The target was the Appr-1-p processing domain protein of Pseudothermotoga lettingae, or possibly a single domain of it. Its binding site was an extended surface of β-strands and neighbouring helices, with hydrophobic patches bordered by charged loops.

Target sequence: MILRTFRYEDVSVEIVEDDITRQETDIIVNAANSYLRHGGGVAGAIVKAGGEEIQKESDEYIEKYGSVPVSGVAVTGAGKLRARYIFHAVGPVWGEGNEHVKLYNTVKNVLLKANELREKSISIPAISSGTFGFPKKTARRFS

The starting design was a 70-residue minibinder: QEEIVVDVDSDNDEELDELIAGIDFDPNAAGKNAPFFKVKFKKRSARIEKGIDKIAKLKSRQFYKQALKQ

The two are predicted to dock like this:
């Protein structure tokens, strides 16, 4: 269900309430942690729907390049998902400071990379790491 | 209201923030029926990077407000 639609400077945005793993945009963005360990939340849903090849490619990325820095983006194939690529974007950890700027940079880097690769459509979830989430008692459970 | 098409001109961040006010962007959702941004680049122009910057700022403000509500 499309909740809102707006446009600014040749960029069009829809706010969509739907299953992000079923989208046919060129890119689906994952809310990843720096180690690309896709256990729960959006990351877990992406691997469950797309298949273990997404996690395997993620592990190969880490093995070759090391962890992904905050605001960084790692690219894998999309497995069985209908997108062309998954952009694994790493948001800030709550409490580090400068979370606002780090979130801005995370989203900007995702969109700039999509434009560099000449991809035209991107589905972007709420961005968090496992420790970023909401700073509540739930977040302390196993982070 | 459900589907509003707005052509948002230049530097009105407040208008953009109002467009998405009240939508619950829960970062802990498992991707099922959670609201997300679907972004499309309409054409390749020098203006696209300005649009990218605007959307990144909007999403950053939205997410930070959502985190503080918790």
């Amino acid at each position: 269900m499309i909740l809102r639609t707006f446009r600014y400077e040749d960029v069009s945005v829809e706010i969509v309430e739907d299953d992000i793993t079923r989208q046919e945009t060129d890119i689906i963005v994952n809310a990843a942690n720096s180690y690309l360990r896709h256990g729960g939340g959006v990351a877990g849903a992406i691997v469950k729907a797309g298949g273990e090849e997404i996690q395997k490619e993620s592990d190969e990325y880490i093995e070759k390049y090391g962890s992904v820095p905050v605001s960084g983006v790692a690219v894998t194939g999309a497995g069985k998902l209908r997108a062309r690529y998954i952009f694994h974007a790493v948001g800030p950890v709550w409490g580090e400071g400068n979370e606002h700027v780090k979130l801005y940079n995370t989203v900007k880097n995702v969109l700039l990379k999509a434009n560099e690769l000449r991809e035209k459509s991107i589905s972007i979830p709420a961005i968090s790491s496992g420790t970023f989430g909401f700073p509540k008692k739930t977040a302390r459970r196993f982070s | 209201q459900e589907e509003i098409v707005v052509d948002v001109d230049s530097d009105n961040d407040e208008e953009l923030d109002e467009l998405i006010a009240g939508i619950d962007f829960d970062p802990n959702a498992a991707g099922k029926n959670a609201p997300f941004f679907k972004v499309k680049f309409k054409k390749r122009s020098a203006r696209i990077e300005k649009g990218i910057d605007k959307i990144a700022k909007l999403k950053s403000r939205q997410f930070y407000k959502q985190a503080l509500k918790q």

All structures and outcomes described here were predicted by computation, and none was measured in an experiment.

The binder's strand, from Pro35 to Phe41, made backbone hydrogen bonds with two target segments, Ser12 to Val16 and Lys120 to Ile124. Its second helix lay along the target helix bearing Tyr104 and Leu111, while its N-terminal loop and first helix met the strand around target Phe6. Each trial altered the running best, initially this design, and mutations were carried forward only if predicted binding improved. Mutated positions always belong to the binder, and the residues they touched to the target.

Trial 1 made Pro27Glu+Ala56Asn+Ser60Asp+Phe63Tyr. Pro27 had touched target Ser128, and Ala56 had rested against Tyr104, Val107 and Lys108. Ser60 had hydrogen-bonded to His100, and Phe63 had met Leu103 and Phe132. Introduced into the binder, these mutations compromised predicted affinity. Glu27 and Asp60 only grazed the target, Asn56 lost Lys108, and Tyr63 shifted to Ser129 and Phe134. Added polarity probably suited this largely nonpolar helix face poorly.

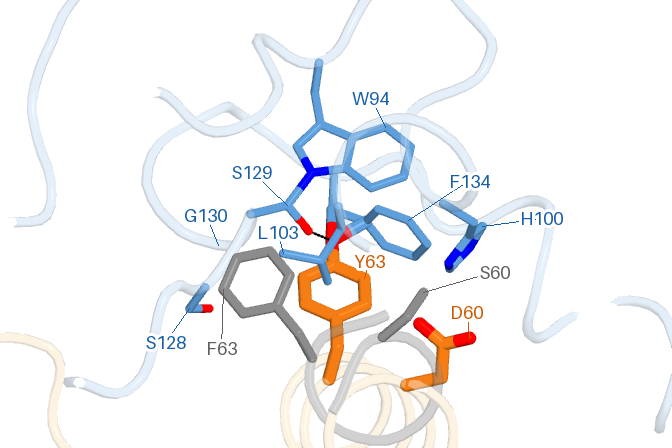
Phe63Tyr and Ser60Asp near target His100, Leu103 and Phe134, with old side chains gray, new ones orange and target residues blue. These views use one predicted model apiece and draw its polar contacts as dashes; the text counts only contacts that most of the models share.

Trial 2 made Pro27Val+Phe36Lys+Phe37His+Arg44Ser. Pro27 had met target Ser128, the two phenylalanines had covered Val13, Ile15, Val16 and Ile20, and Arg44 had hydrogen-bonded to Asn115 and the backbone of Arg118 and Glu119. The computed verdict was a severely impaired binder. The variant could not be placed reliably on the target, so its contacts were unknown. Removing two hydrophobic anchors from the strand was a plausible cause.

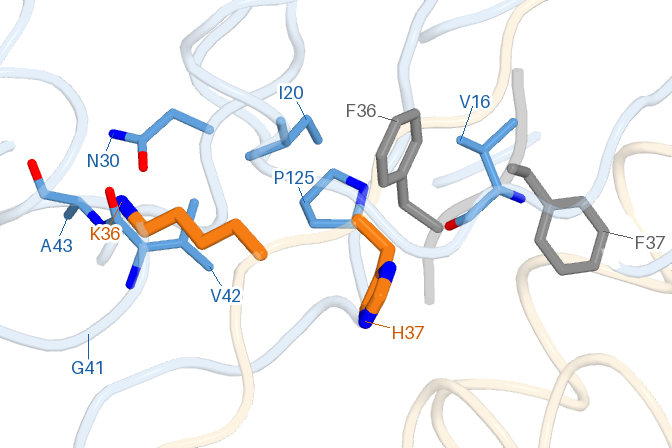
Phe36Lys and Phe37His near target Val16, Ile20 and Pro125, with the variant laid onto the earlier design's pose.

Trial 3 introduced Ser10Tyr+Arg44Leu+Ile48Met+Gln66Ser. The Ser10 backbone had bonded to target Tyr8, Arg44 had made its hydrogen bonds around Asn115, and Ile48 had touched Asp10 and Val11. Gln66 had no consistent partner. For this variant, modelled binding deteriorated. Tyr10 merely brushed Arg7 and Tyr8, Met48 kept the old contacts, and Ser66 stayed free. Leu44 lay against Arg118 and Lys120 without hydrogen bonds, so lost polar interactions may have been the cost.

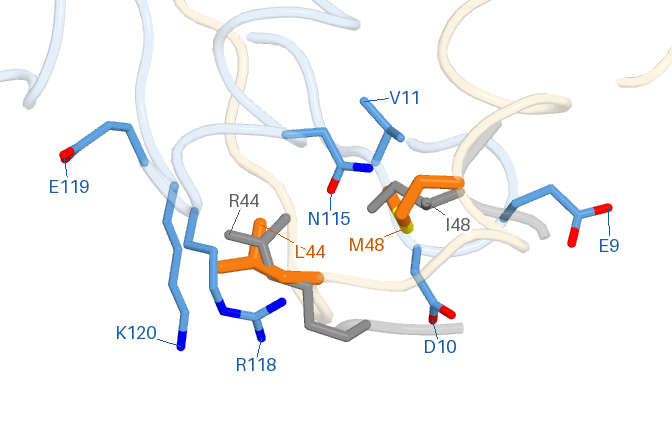
Arg44Leu and Ile48Met beside target Asp10, Val11, Asn115 and Arg118.

Trial 4 combined Pro35Ala+Lys40Glu+Lys59Ala+Ala67Trp. Pro35 had touched target Leu3, Lys40 had paired with the Ser12 backbone, Lys59 had reached Val107, Ile124 and Pro125, and Ala67 had scarcely met Trp94 and Phe134. The prediction called this variant better, and it became the running best. Trp67 now lay against Trp94 and Ser128, Glu40 kept the backbone bond, Ala59 retained only Val107, and Ala35 made glancing contacts. The large indole plausibly covered surface beyond alanine's reach, although its contribution was not isolated.

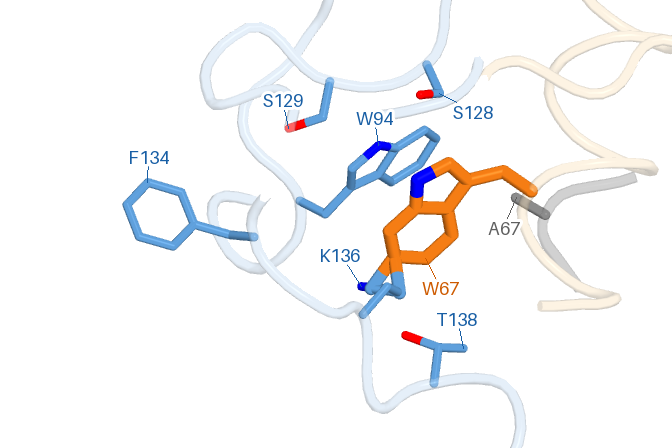
Ala67Trp beside target Trp94, Ser128 and Phe134.

Trial 5 made Lys38Arg+Trp67Tyr. Lys38 had touched target Val16 and Thr25 and bonded to Gln23, while Trp67 had met Trp94 and Ser128. With this pair introduced, predicted affinity was conserved. Arg38 added a salt bridge to Glu14, and Tyr67 kept Trp94 but lost Ser128. Either both changes were neutral or a gain offset a loss.

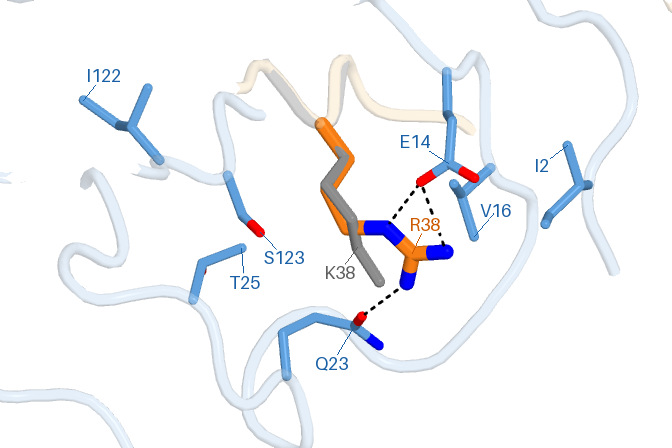
Lys38Arg among target Glu14, Val16, Gln23 and Thr25.

Trial 6 tested Ile4Val+Val8Ala. Ile4 had grazed target Thr5, while Val8 had touched Phe6 and Tyr8 and paired with the Arg7 backbone. Binding was expected to persist unchanged. Val4 made a backbone bond with Thr5, and Ala8 settled against Tyr8 and Glu9. The loop seemed able to rearrange around smaller side chains.

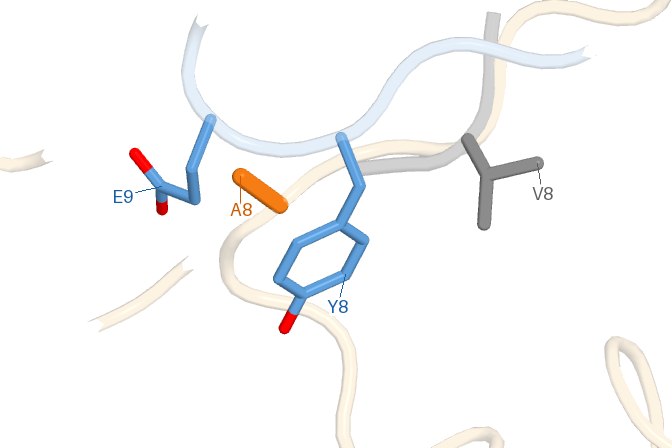
Val8Ala near target Tyr8 and Glu9, with the old binder laid onto the new pose.

Trial 7 made Phe41Asn+Tyr64Glu. Phe41 had occupied a pocket of target Val11, Leu111, Ala114, Asn115, Lys120 and Ile122, and Tyr64 had touched Glu99 and His100. The predicted verdict was a greatly impaired binder. Asn41 retained only the backbone bond to Lys120, while Glu64 hydrogen-bonded to His100 and left Glu99. Emptying the largely hydrophobic pocket was a likely cause, perhaps compounded by placing an acid near Glu99.

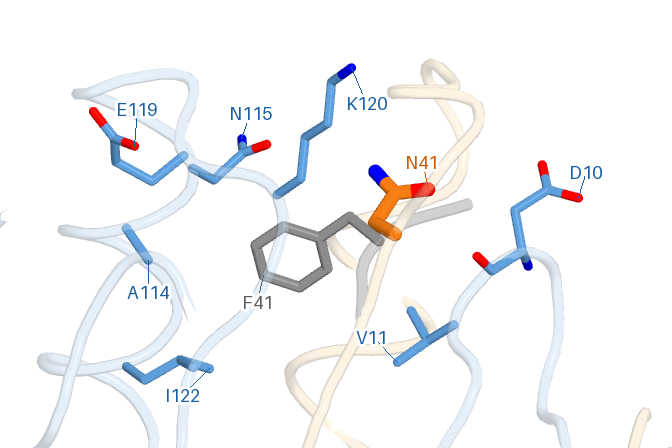
Phe41Asn among target Val11, Ala114, Lys120 and Ile122.

Trial 8 combined Ile23Val+Asn33Asp+Arg47Glu+Ile55Lys. Ile23 had touched target Leu3, Arg4 and Ile15, and Asn33 had paired with Asp18. Arg47 had formed a salt bridge with Glu9, and Ile55 had nestled among Phe6, Val13 and Leu111. The computed call was far worse. Val23 lost Arg4, Asp33 lost its pairing, Glu47 disengaged, and Lys55 only skimmed Tyr8 and Asp10. Charge was probably unwelcome in the hydrophobic cluster, as was glutamate beside an acidic loop.

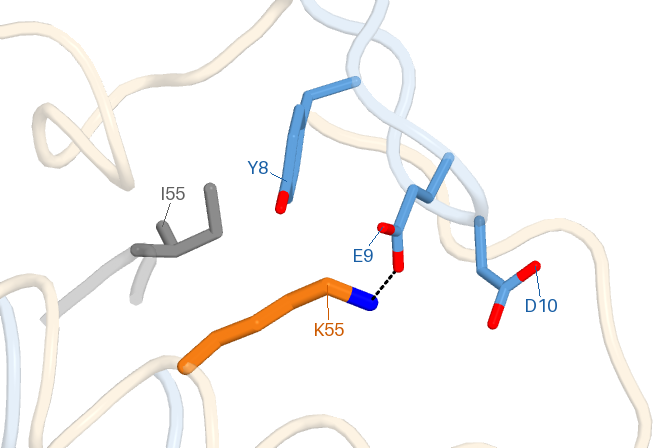
Ile55Lys near target Tyr8, Glu9 and Asp10, with the old binder laid onto the new pose.

Trial 9 tested Phe37Asn+Val39Thr. Phe37 had covered target Val13 and Ile15, and Val39 had touched Leu111. Placed in the binder, the pair lowered predicted affinity. Both residues kept their backbone bonds, but Asn37 lost Ile15 and Thr39 exchanged Leu111 for Ile122. This face of the strand apparently needed nonpolar packing as well as backbone pairing.

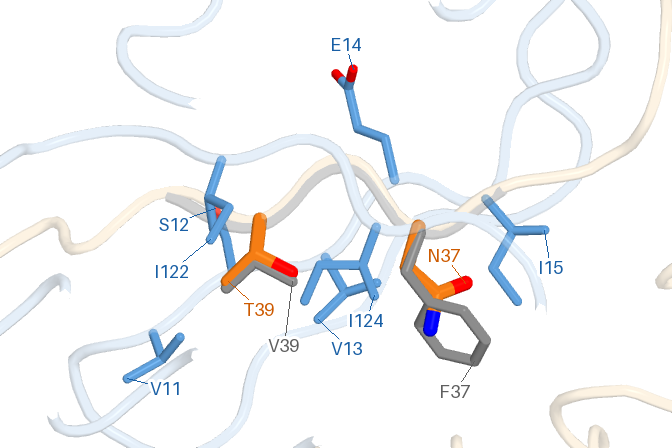
Val39Thr and Phe37Asn beside target Val13, Ile15, Ile122 and Ile124.

Trial 10 introduced Asn33Tyr+Phe36Trp+Phe41Leu+Lys57Val. Asn33 had paired with target Asp18, Phe36 had lain among Val16, Ile20 and their neighbours, Phe41 had filled its pocket, and Lys57 had touched Tyr104. The modelled verdict was an impaired binder. Trp36 kept most contacts and bonded to the Asp18 backbone, and Val57 still met Tyr104. However, Tyr33 lost its backbone pairing and Leu41 no longer reached Leu111, suggesting that hydrophobicity without the same fit was insufficient.

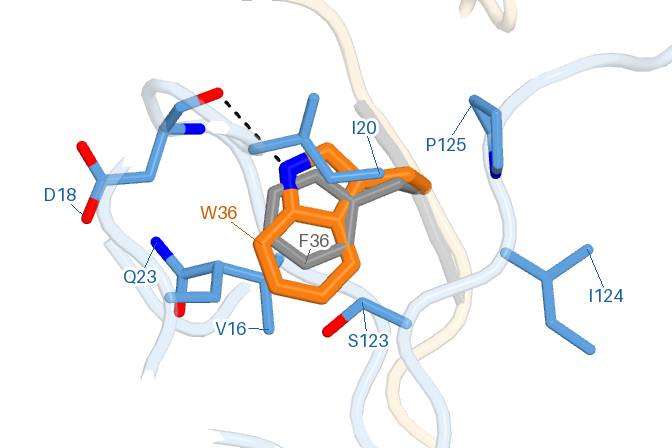
Phe36Trp among target Val16, Asp18, Ile20 and Gln23.

Trial 11 made Asp11Leu+Phe37Met. Asp11 had hydrogen-bonded to target Tyr8, and Phe37 had covered Val13 and Ile15. For this variant, predicted binding stayed about the same. The new leucine found no lasting partner, while Met37 kept Ile15 and the backbone bond to Ile124. A flexible nonpolar chain seemed an adequate substitute for the ring.

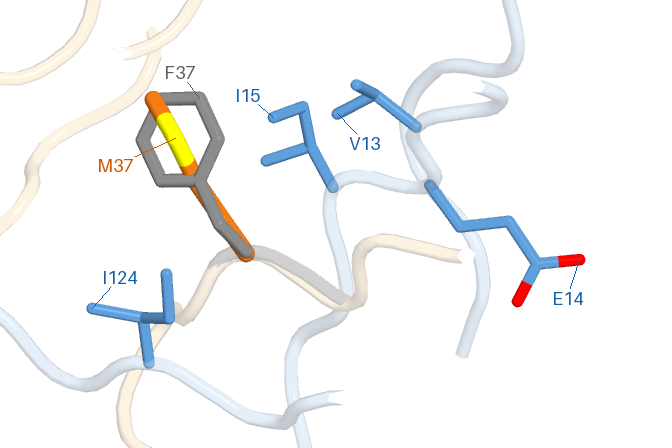
Phe37Met beside target Val13, Ile15 and Ile124.

Trial 12 combined Leu19Glu+Phe37Tyr+Arg47Val+Lys57Ala. Leu19 had met target Arg4 and Phe6, Phe37 had covered Val13 and Ile15, Arg47 had bridged to Glu9, and Lys57 had touched Tyr104. The prediction showed no real difference. Glu19 gained a salt bridge to Arg4 as Val47 gave up the one to Glu9, possibly an even exchange. Tyr37 still met Ile15, and Ala57 still met Tyr104.

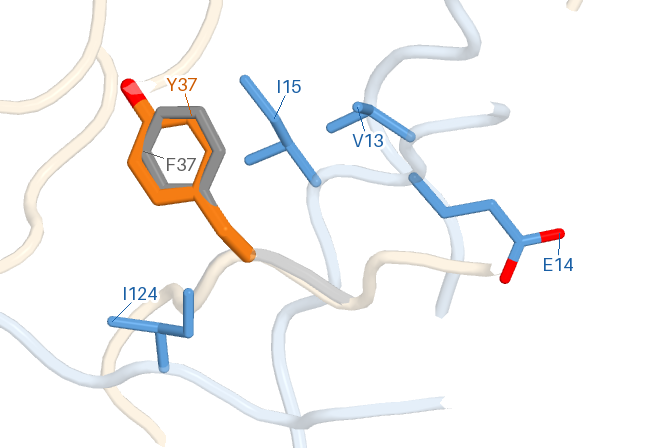
Phe37Tyr beside target Val13, Ile15 and Ile124.

Trial 13 tested Asp11Gln+Ala56Leu. Asp11 had bonded to target Tyr8, and Ala56 had sat against Tyr104, Val107 and Lys108. Introduced together, the mutations severely compromised predicted affinity. Gln11 disengaged and Leu56 kept alanine's partners, while binder Ile20 slipped from target Arg4 and Ile15. The contacts gave no clear explanation. Since losing the Tyr8 bond had been tolerated in trial 11, crowding by leucine between the helices was the likelier cause.

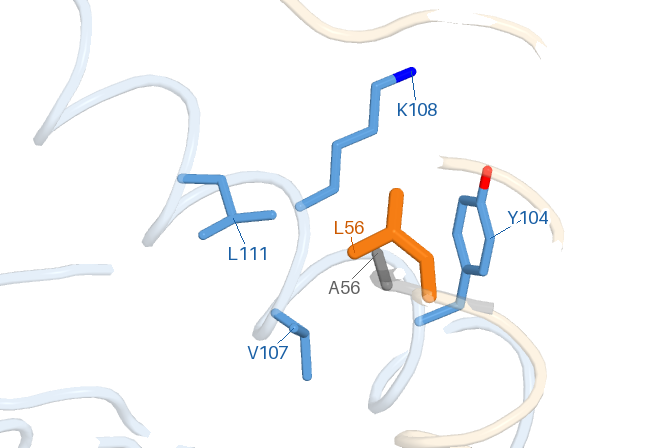
Ala56Leu against target Tyr104, Val107, Lys108 and Leu111.

Trial 14 made Ile4Ala+Phe37Lys. Ile4 had grazed target Thr5, and Phe37 had covered Val13 and Ile15. Binding was predicted to deteriorate. Ala4 lay free, and binder Val6 lost its backbone bond to target Arg7. Lys37 kept Val13 but lost Ile15, as asparagine had. The tolerated methionine and tyrosine had both retained Ile15, suggesting that covering it mattered.

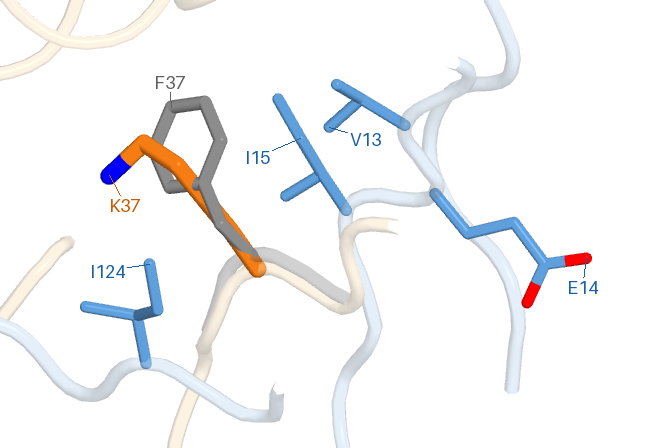
Phe37Lys beside target Val13, Ile15 and Ile124.

Trial 15 introduced Phe36Leu+Lys38Phe+Phe41His+Lys42Arg. Phe36 had covered target Val16 and Ile20, Lys38 had bonded to Gln23, Phe41 had filled its pocket, and Lys42 had paired with Asp10. The computed verdict was an impaired binder. Leu36 and Phe38 no longer packed against Val16, the Gln23 bond disappeared, and Arg42 hardly reached Asp10. His41 bonded to the Glu119 backbone but lost the pocket contacts. Reduced packing along the strand probably outweighed that new bond.

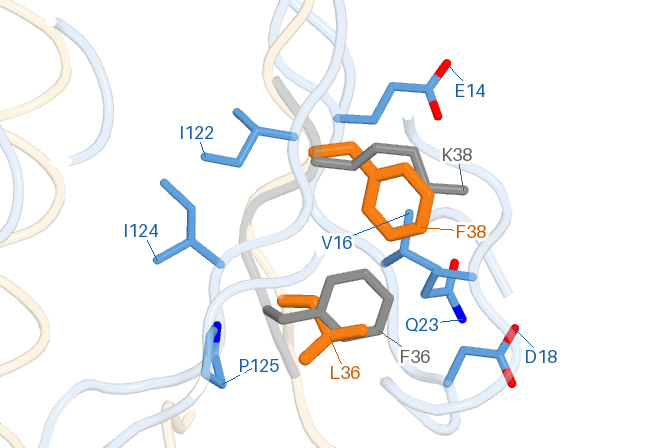
Phe36Leu and Lys38Phe near target Glu14, Val16, Gln23 and Pro125.

Trial 16 tested Lys38Arg+Gly51Ile. Lys38 had met target Val16, Gln23 and Thr25, while Gly51 had only skimmed Tyr8, Glu9 and Val11. The prediction called this variant better, and it became the running best. Arg38 again bridged to Glu14, and Ile51 packed against the residues glycine had skimmed. Isoleucine may have filled a gap and steadied the helix, but neither mutation was tested alone.

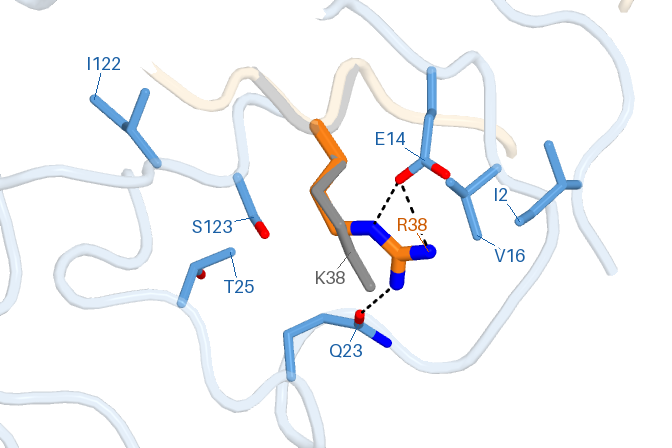
Lys38Arg among target Glu14, Val16, Gln23 and Thr25.

Trial 17 made Glu40Ile+Ile51Lys. Glu40 had paired with the backbone of target Ser12, and Ile51 had touched Tyr8, Glu9 and Val11. With these mutations in place, computed affinity was conserved. Ile40 kept the backbone bond, and Lys51 formed salt bridges with Glu9 and Asp10. Beside this acidic loop, charge pairing could apparently replace nonpolar packing.

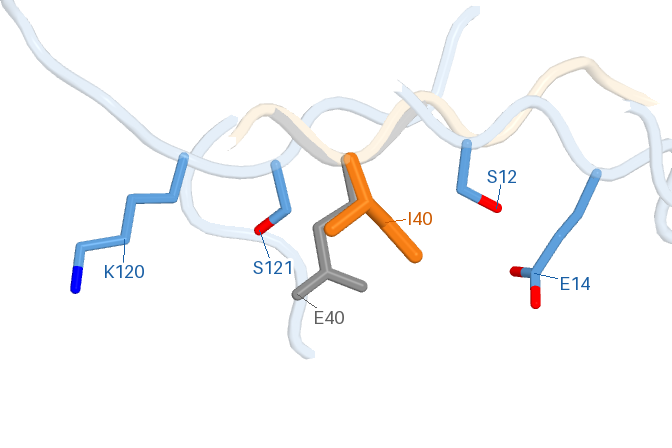
Glu40Ile near target Ser12, Glu14, Lys120 and Ser121.

Trial 18 tested Glu3Asp+Val39Tyr. Glu3 had touched target Thr5 and bridged to Arg7, and Val39 had fitted among Val13, Leu111 and Ile122. For this variant, modelled binding deteriorated. Asp3 kept only the salt bridge, Tyr39 exchanged Leu111 for Ile124, and the binder's first helix lost contacts with target Arg4 and Phe6. Tyrosine was perhaps too large or too polar for valine's place.

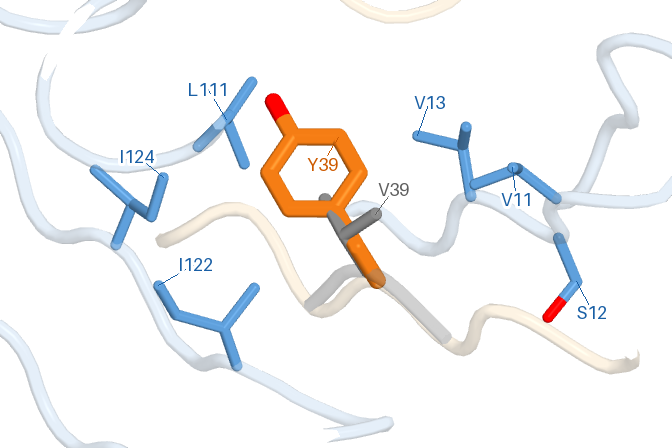
Val39Tyr among target Val13, Leu111, Ile122 and Ile124.

Trial 19 combined Ile4Val+Val8Asp+Arg44Tyr+Ser60Gly. Ile4 had run along target Thr5 to Arg7, Val8 had touched Tyr8 and Glu9, Arg44 had lain near the similarly charged Arg118, and Ser60 had met Leu103 and Tyr104. The predicted verdict was an impaired binder. Val4 kept its contacts and Tyr44 gained packing and hydrogen bonds, but Asp8 disengaged and Gly60 scarcely reached the target. Repulsion from Glu9 and a helix loosened by glycine were plausible causes.

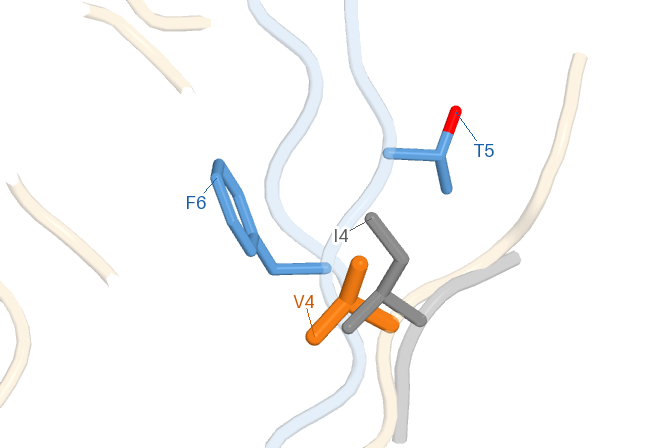
Ile4Val beside target Thr5 and Phe6.

The overall best was the design from trial 16, which carried Pro35Ala+Lys38Arg+Lys40Glu+Gly51Ile+Lys59Ala+Ala67Trp and was predicted to bind far better than the starting design.

Final sequence: QEEIVVDVDSDNDEELDELIAGIDFDPNAAGKNAAFFRVEFKKRSARIEKIIDKIAKLASRQFYKQWLKQ

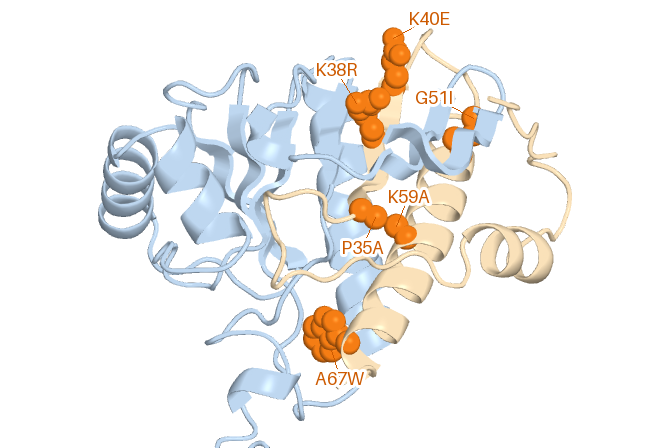
The final complex, with the target pale blue, the binder pale orange and side chains that differ from the start as orange spheres.

The predictions favored a binder strand paired with the target on both edges and anchored by well-fitted nonpolar side chains. These were phenylalanine at binder positions 36 and 41, valine at 39, and phenylalanine, methionine or tyrosine at 37 to cover target Ile15. Along the binder's second helix they favored isoleucine at 55, a small alanine at 56, retention of Ser60 and Phe63, and an aromatic residue at 67 against target Trp94. At the polar margins, arginine at 38 suited target Glu14, isoleucine or lysine at 51 suited the loop around target Glu9, and position 40 accepted varied side chains.

The predictions disfavored designs with small polar or charged residues in place of the hydrophobic anchors, extra bulk at binder positions 39 or 56, or acids at 8 or 47 facing the target's acidic loop. Because every trial changed several residues together, each of these preferences remained an inference.